A tyrosine stands on a helix of 50S ribosomal protein L17 from an unclassified Candidatus Omnitrophota bacterium, in a site it shares with two phenylalanines, several arginines and an acidic loop. The binder designed against this target is a nanobody.

Target sequence: MRHQKIKGKLGCATAQRKALIRSLVRGLIINRKVKLTLARAKQTKRVIDKLIDLAQNDEVKAQRLAFRLLQDRKIVYTLFREIAPKKIHSRLTHLPPRRGDGAKMAVLEL

Starting nanobody: QVQLQESGGGLVQPGGSLRLSCAASGTNAGLLNMGWYRQAPGKERELVASISSFDRTNYAESVEGRFTISRDNVKNTLYLQMNSLKPEDTAMYYCRDEVGESWGQGTQVTVSS

This is the structural model for those sequences.
């Protein structure tokens, strides 16, 4: 009997990861600061810094690309009007390991 | 999902003024790049004014100096102040969300004696 690879579940895991990163980036834009594991901070930093670069361009194409990722018009507005004009990438600061499991932690700031 | 509703149109004498409003509603209704368009009977819809997310404005040559586009980000409302109105400004006026590519239903402006 041929057993199919669980392609749908792999796609769901990828979609779940994209949704998590989207949520972290949204939170960073809203709150300007987020505390998370170092691994997640690095992932989030790559995305937000690229969005900041994209948002230097006031053309509709740039806004449509940012909207596809962020899927929230108020957050896109904040990115383009409040964050990107500073022309500064996010800052990543290491924190002491988390109590309990010792996970490496960081703060990511705009 | 953004819904746009224009208002403020009406009948006005030449030389008069009107202020159009476009209210954005629905989930995540923040304003981004927006535009005002108009369409006279038998003509194609044309851009009248646009405003970017950085508040950069552009105007059609035929309205520059007479019309002013603006917005209120607290109310999520786009405005078009129309001064020194002429009969050729008679048209149905539409707002457009340029990012989501959606239109309002329009408001009629008629400039006549």
């Amino acid at each position: 009997m041929r057993h199919q690879k669980i392609k749908g579940k792999l796609g769901c895991a990828t979609a779940q990861r994209k949704a998590l990163i989207r949520s972290l980036v949204r939170g960073l834009i809203i709150n300007r600061k987020v505390k998370l594991t170092l691994a997640r901070a690095k992932q989030t930093k790559r995305v937000i810094d690229k969005l900041i670069d994209l948002a230097q361009n006031d053309e509709v194409k740039a806004q449509r690309l940012a909207f596809r990722l962020l899927q929230d018009r108020k957050i896109v507005y904040t990115l383009f009007r409040e964050i990107a004009p500073k022309k500064i990438h996010s800052r990543l600061t290491h924190l002491p390991p988390r109590r309990g499991d010792g996970a490496k932690m960081a703060v990511l700031e705009l | 999902q953004v819904q746009l509703q224009e208002s403020g149109g009406g009948l006005v004498q030449p030389g008069g003024s009107l202020r159009l409003s476009c209210a954005a509603s629905g989930t995540n209704a923040g304003l981004l790049n927006m535009g005002w368009y108009r369409q006279a009977p038998g003509k194609e819809r044309e851009l009248v004014a646009s405003i970017s997310s950085f508040d950069r404005t552009n105007y059609a040559e035929s309205v520059e100096g007479r019309f002013t586009i603006s917005r209120d980000n607290v109310k999520n409302t786009l405005y078009l102040q129309m001064n020194s109105l002429k009969p050729e400004d008679t048209a149905m006026y539409y707002c457009r969300d340029e990012v989501g590519e959606s239109w309002g239903q329009g408001t009629q402006v008629t400039v006549s004696s």

Every structure and binding effect described here is a computed estimate, presumably reasonable but never measured. Residues are numbered sequentially along each chain, not by an antibody scheme. Each candidate derives from the incumbent, the best design so far, and is compared with it.

## Ala29 and Gly30

The first candidate changes Ala29 to Thr and Gly30 to Ser in CDR1, the nanobody's first binding loop. The starting design cannot be placed reliably on the target, so its contacts are unknown. Predicted binding is about the same, the placement stays uncertain, and neither change is kept.

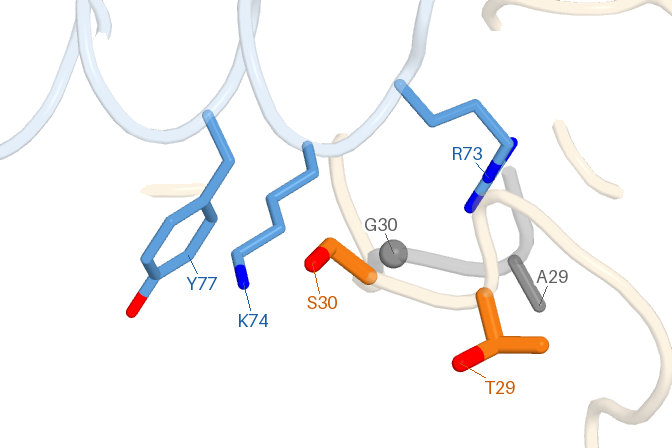
Ala29 to Thr and Gly30 to Ser near target Arg73, Lys74 and Tyr77, with old side chains gray, new ones orange and target residues blue. The close-ups each come from a single predicted structure, whose polar contacts are dashed; only those that persist from model to model count as bonds in the text.

## Asp97 and Glu101

In CDR3, Asp97 changes to Glu and Glu101 to Leu, again with no known partners. The pair is predicted to weaken binding and is dropped. Without a trustworthy arrangement of the chains, no structural reason can be given.

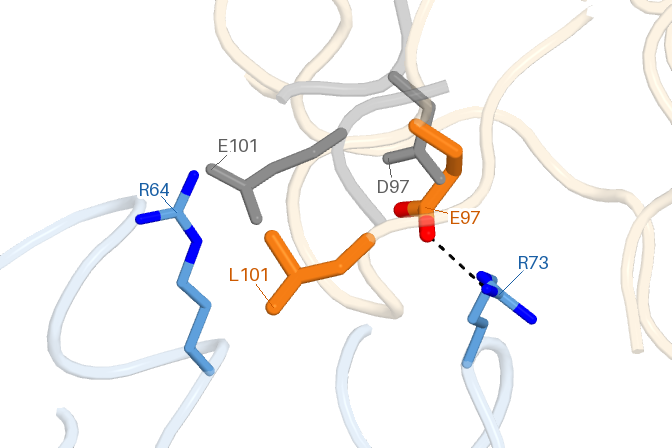
Asp97 to Glu and Glu101 to Leu near target Arg64 and Arg73.

## Ser53

Ser53, a small polar CDR2 residue whose contacts are undefined, changes to Ile. Predicted binding is far stronger, and this candidate becomes the incumbent. The nanobody now has a definite position: Ile53 rests against target Gln63, Tyr77 and Phe80 and forms a backbone hydrogen bond with Arg81. Burying a hydrocarbon side chain beside two aromatic rings probably anchors the loop.

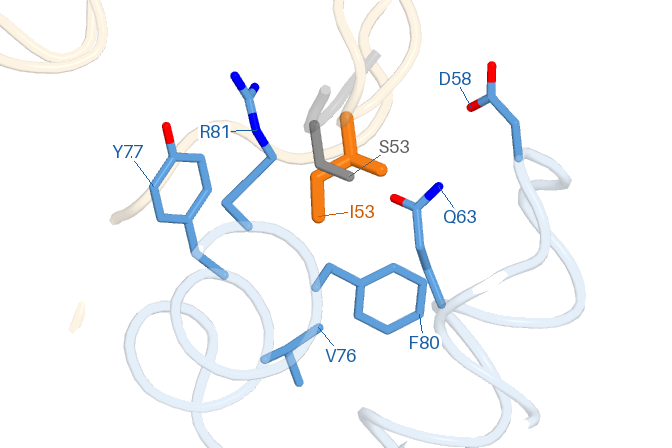
Ser53 to Ile among target Gln63, Tyr77, Phe80 and Arg81.

## Asp97

Changing Asp97 to Asn neutralizes a residue that forms a salt bridge with target Arg73. Predicted binding is essentially unchanged, and the incumbent stays. Asn97 only grazes the arginine, but binder Asn28 and Val99 gain hydrogen bonds to that residue, which may compensate.

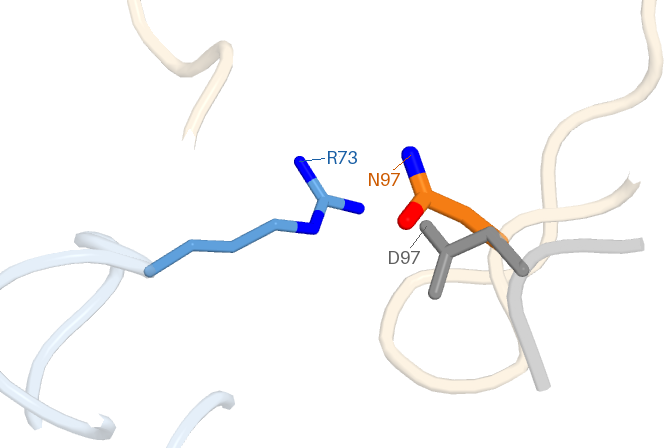
Asp97 to Asn beside target Arg73.

## Phe54

Phe54 of CDR2, which lies against target Asp58, Phe80 and Arg81, changes to Ile. There is no clear predicted gain or loss, so Phe remains. Ile54 keeps Asp58 and Arg81 but misses Phe80, suggesting that contact between the two rings is dispensable.

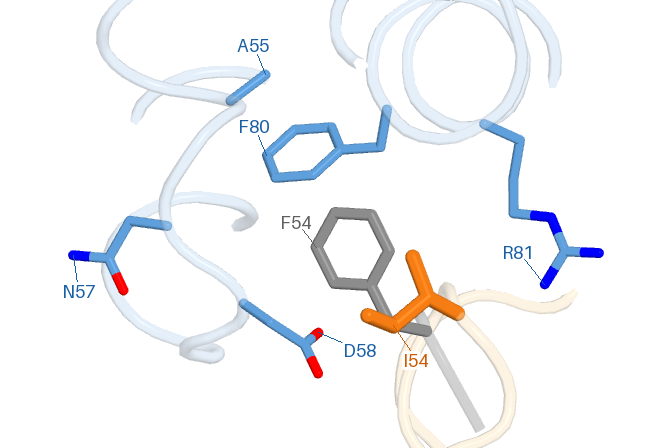
Phe54 to Ile near target Asp58, Phe80 and Arg81.

## Ile53 and Glu98

This candidate changes Ile53 to Pro and Glu98 to Tyr. The isoleucine touches target Gln63, Tyr77 and Phe80, while the glutamate has a backbone hydrogen bond with Arg64. Predicted binding holds level, and neither change is adopted. Pro53 retains Gln63 and Tyr77 but loses Phe80 and the bond to Arg81, whereas Tyr98 adds contact with target Val60. These effects may cancel.

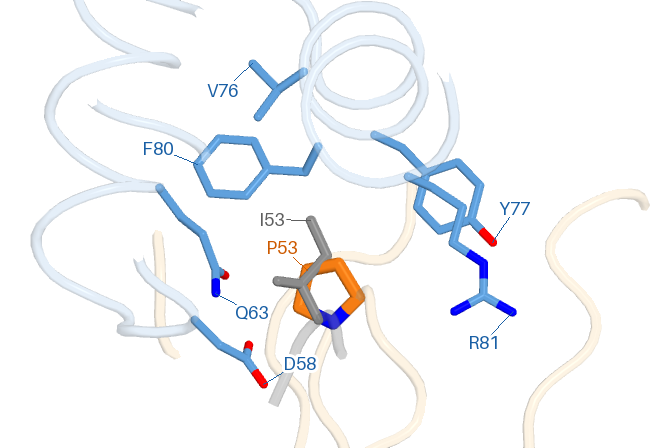
Ile53 to Pro among target Gln63, Tyr77, Phe80 and Arg81.

## Arg56

Arg56 in CDR2, the salt-bridge partner of target Asp58, changes to Ser. The incumbent stays, as predicted binding scarcely moves. Ser56 hardly reaches the aspartate, so the bridge seems to contribute little, as is common for charge pairs that compete with water.

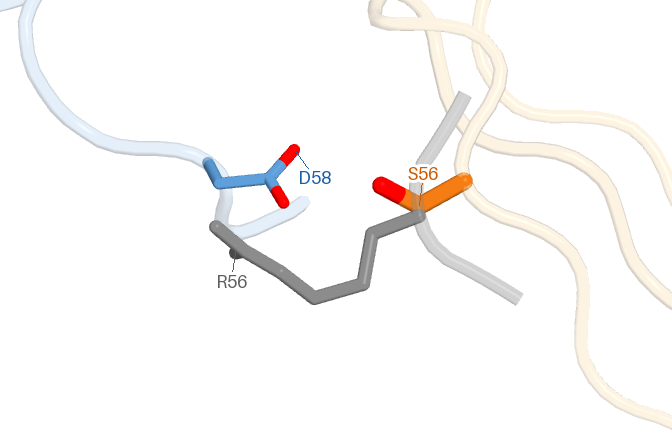
Arg56 to Ser beside target Asp58.

## Leu32 and Arg56

Arg56 to Ser is now combined with Leu32 to Phe, at a CDR1 position touching target Arg73, Val76 and Tyr77. Predicted binding is much as before, and the pair is set aside. Phe32 keeps those partners and adds target Gln63, but binder Asn33 loses its own hold on Gln63, perhaps an even trade.

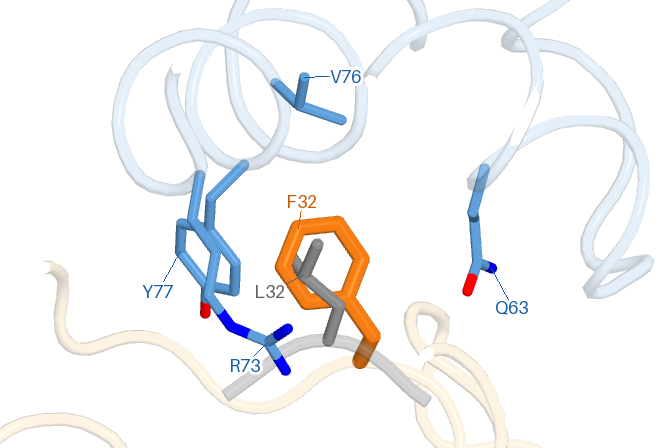
Leu32 to Phe among target Gln63, Arg73, Val76 and Tyr77.

## A hydroxyl at position 54

Phe54 to Tyr adds a hydroxyl to the ring that meets target Asp58, Phe80 and Arg81. The predicted effect is neutral, and the change is not kept. Tyr54 touches the same residues, so the hydroxyl apparently offers no net benefit.

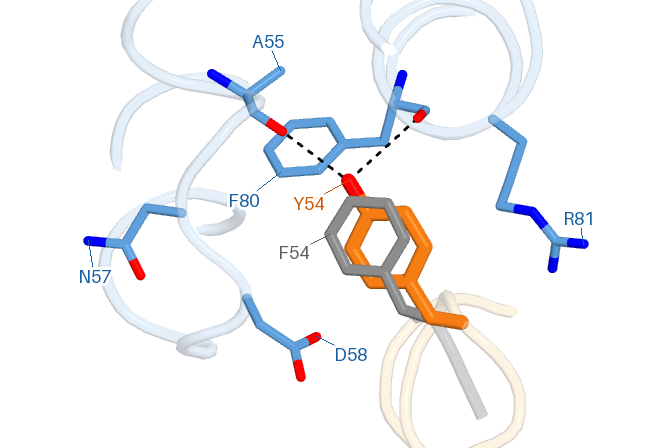
Phe54 to Tyr near target Asp58, Phe80 and Arg81.

## Leu32 and Glu98

Leu32, against target Arg73, Val76 and Tyr77, changes to Phe, and Glu98, with its backbone bond to Arg64, changes to Ile. The result is a predicted loss, and the incumbent stands. Both positions keep their partners, but binder Val99 slips off target Phe67, and binder Glu101 no longer lies against Arg64. Since Phe32 is tolerated in the earlier pairing, the β-branched Ile98 may be disturbing CDR3, though it is not tested alone.

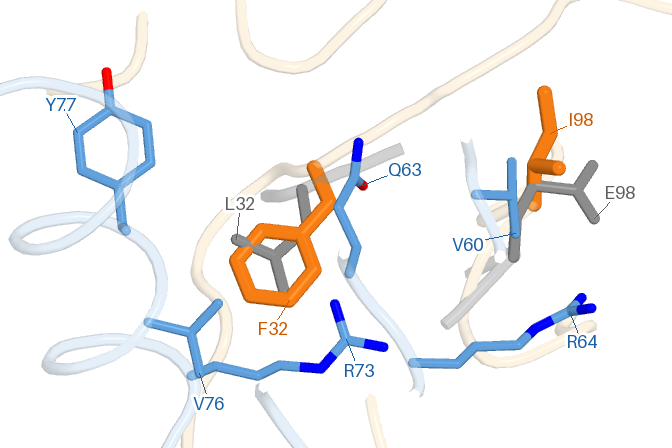
Leu32 to Phe and Glu98 to Ile near target Arg64, Arg73, Val76 and Tyr77.

## Leu32

Leu32 to Met replaces the branched side chain beside target Arg73, Val76 and Tyr77 with an unbranched one. Predicted binding is weaker, so Leu stays. Met32 holds Arg73 and Val76 but leaves Tyr77, and its flexible chain may fit this surface less snugly.

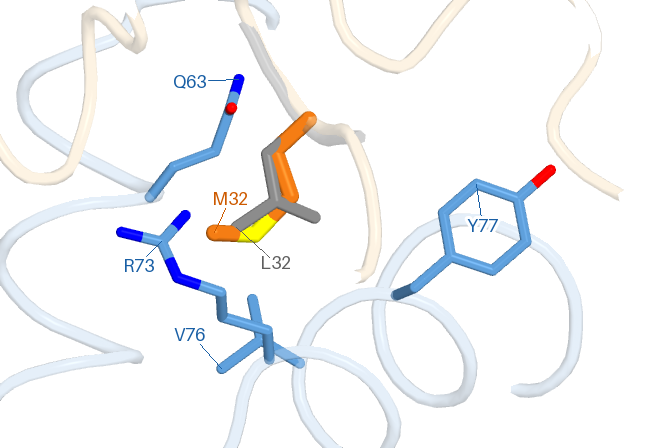
Leu32 to Met among target Arg73, Val76 and Tyr77.

## Ile53 and Phe54

Ile53 changes to Val and Phe54 to Tyr, altering two neighbours that both contact target Phe80. Together they are predicted to weaken binding and are discarded. Val53 keeps all of isoleucine's partners, and Tyr54 adds hydrogen bonds to the target backbone at Ala55 and Phe80, so the contacts offer little explanation. Because Tyr54 alone is neutral, suspicion falls on valine or on the combination.

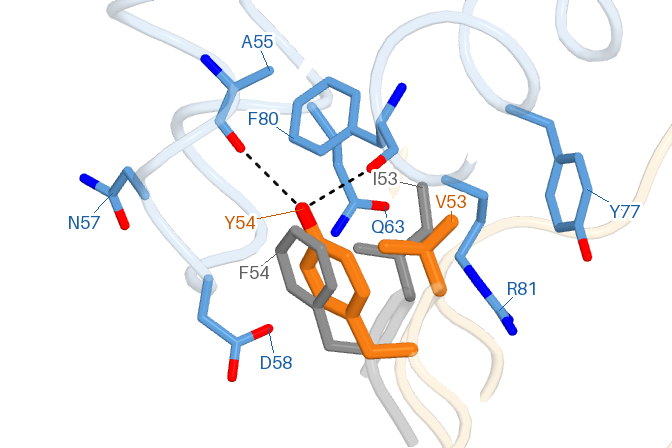
Ile53 to Val and Phe54 to Tyr near target Ala55, Gln63, Tyr77, Phe80 and Arg81.

## Gly30 and Phe54

Gly30, which only brushes target Arg73, changes to Phe, and Phe54, against Asp58, Phe80 and Arg81, changes to Trp. Predicted binding is stronger, and both are carried forward. Phe30 spreads across target Arg73, Lys74 and Tyr77, while Trp54 keeps its predecessor's partners. The larger side chains plausibly bury more surface, but their contributions cannot be separated.

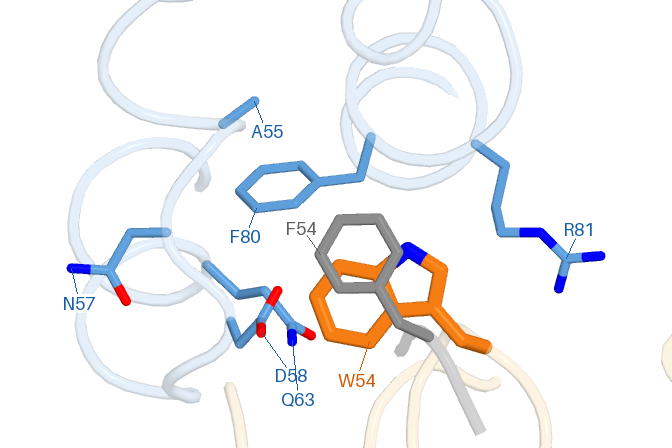
Phe54 to Trp near target Asp58, Phe80 and Arg81.

## Ile53 and Glu101

Ile53, seated on target Gln63, Tyr77 and Phe80, changes to Ser, and Glu101, salt-bridged to target Arg64, changes to Gly. The predicted loss is large, and the incumbent remains. Ser53 makes hydrogen bonds with target Asp58 and Gln63 but abandons the aromatic rings, and Gly101 has no lasting contact. The earlier gain from Ile53 alone suggests that polar bonds cannot replace its nonpolar packing, although the missing salt bridge may also matter.

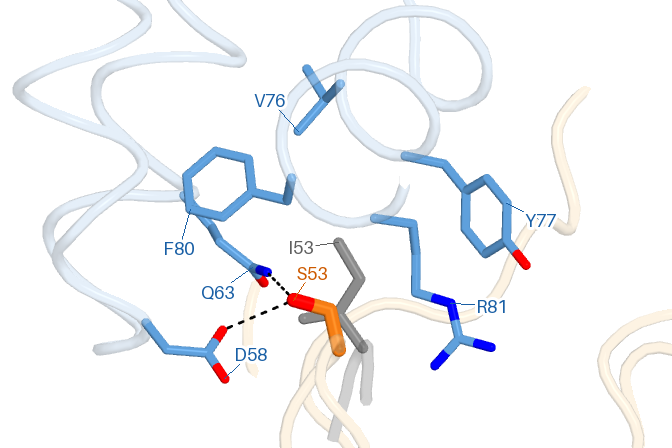
Ile53 to Ser among target Asp58, Gln63, Tyr77 and Phe80.

## Gly100

Gly100 in CDR3, in only marginal contact with target Arg73, changes to Phe. This is predicted to strengthen binding and gives a new incumbent. The ring settles against target Phe67 and Arg73, probably covering surface that glycine leaves open. An aromatic face suits both another ring and the long side chain and flat, charged tip of arginine.

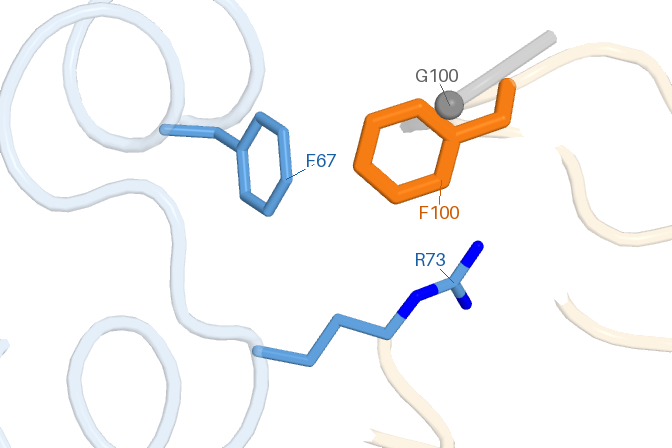
Gly100 to Phe beside target Phe67 and Arg73.

## Val99

Val99 to Glu puts a charge where the binder touches target Gln63 and Arg64. Predicted binding is weaker, and Val is retained. Glu99 forms a salt bridge with target Arg73 and exchanges Gln63 for Val60. The new bridge may not repay the cost of stripping water from the carboxylate.

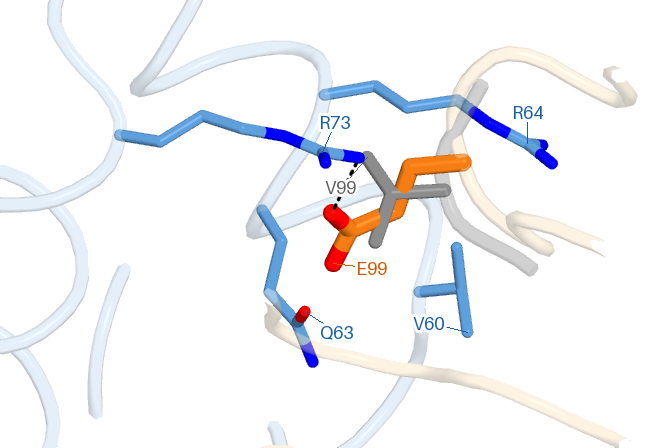
Val99 to Glu among target Val60, Gln63, Arg64 and Arg73.

## Glu98 and Phe100

Glu98, with its backbone bond to target Arg64, changes to Asp, and Phe100, on target Phe67 and Arg73, changes to Ile. The candidate shows a predicted loss and is dropped. Asp98 preserves the bond, whereas Ile100 reaches only Phe67. Removing the ring from Arg73 is a plausible cause, though the shorter acid may share responsibility.

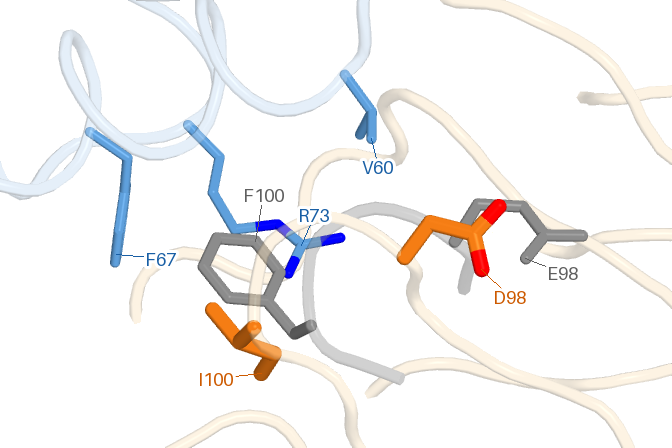
Glu98 to Asp and Phe100 to Ile near target Val60, Phe67 and Arg73.

## Phe30 and Leu32

Phe30, touching target Arg73, Lys74 and Tyr77, changes to Leu, and Leu32, now touching Arg73 and Tyr77, changes to Phe. The pair brings a predicted gain and is kept. Leu30 has no persistent partner, but binder Leu31 takes over target Lys74 and Tyr77, and Phe32 meets target Phe67, Arg73 and Val76. Since Phe32 brings no gain in earlier pairings, the benefit seems to depend on context, perhaps a repacking of CDR1 as a whole.

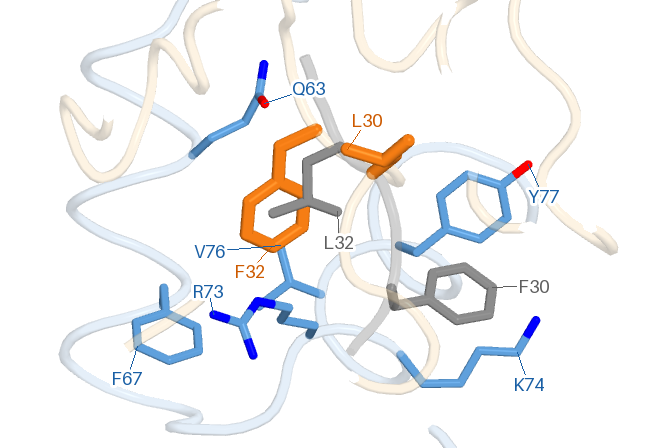
Phe30 to Leu and Leu32 to Phe near target Phe67, Arg73, Lys74, Val76 and Tyr77.

## The resulting interface

This last candidate is the best overall, with a confidently modelled interface and far stronger predicted binding than the starting nanobody. Its new residues are Leu30, Phe32, Ile53, Trp54 and Phe100.

Final nanobody: QVQLQESGGGLVQPGGSLRLSCAASGTNALLFNMGWYRQAPGKERELVASISIWDRTNYAESVEGRFTISRDNVKNTLYLQMNSLKPEDTAMYYCRDEVFESWGQGTQVTVSS

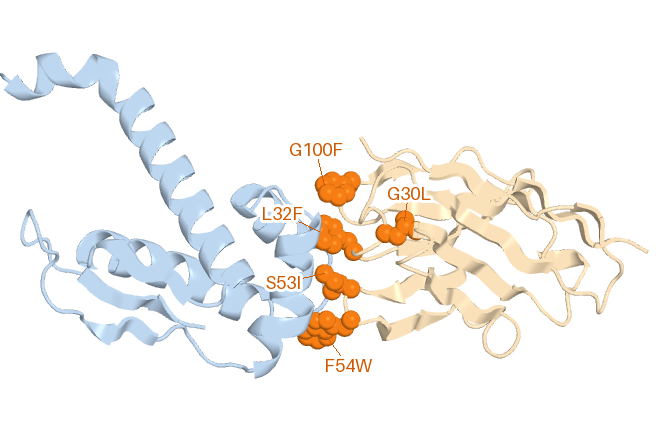
The whole final complex, with the target pale blue, the binder pale orange and the side chains that differ from the start as orange spheres.

Although the site is rich in charges, the predictions chiefly favor nonpolar packing. The clearest preference is for isoleucine at binder position 53, against target Gln63, Tyr77 and Phe80. Next comes an aromatic ring at 100, against target Phe67 and Arg73. Position 54 accepts several bulky side chains beside the target's Asp58 loop. In CDR1, the favored arrangement places binder Leu31 and Phe32 along the target helix from Arg73 to Tyr77, with Leu at 30.

Polar contacts surround this core: binder Asn33, Ser52 and Arg56 meet target Asp58, binder Asp55 pairs with target Arg81, and binder residues 98, 99 and 101 hold target Arg64. Salt bridges are an unreliable guide, since those from binder positions 56 and 97 can be removed at little predicted cost. The predictions disfavor Ser at 53, Met at 32 and Glu at 99. With less certainty, because they arrive in pairs, they also disfavor Val at 53, Ile or Asp at 98, Ile at 100 and the replacement of Glu101.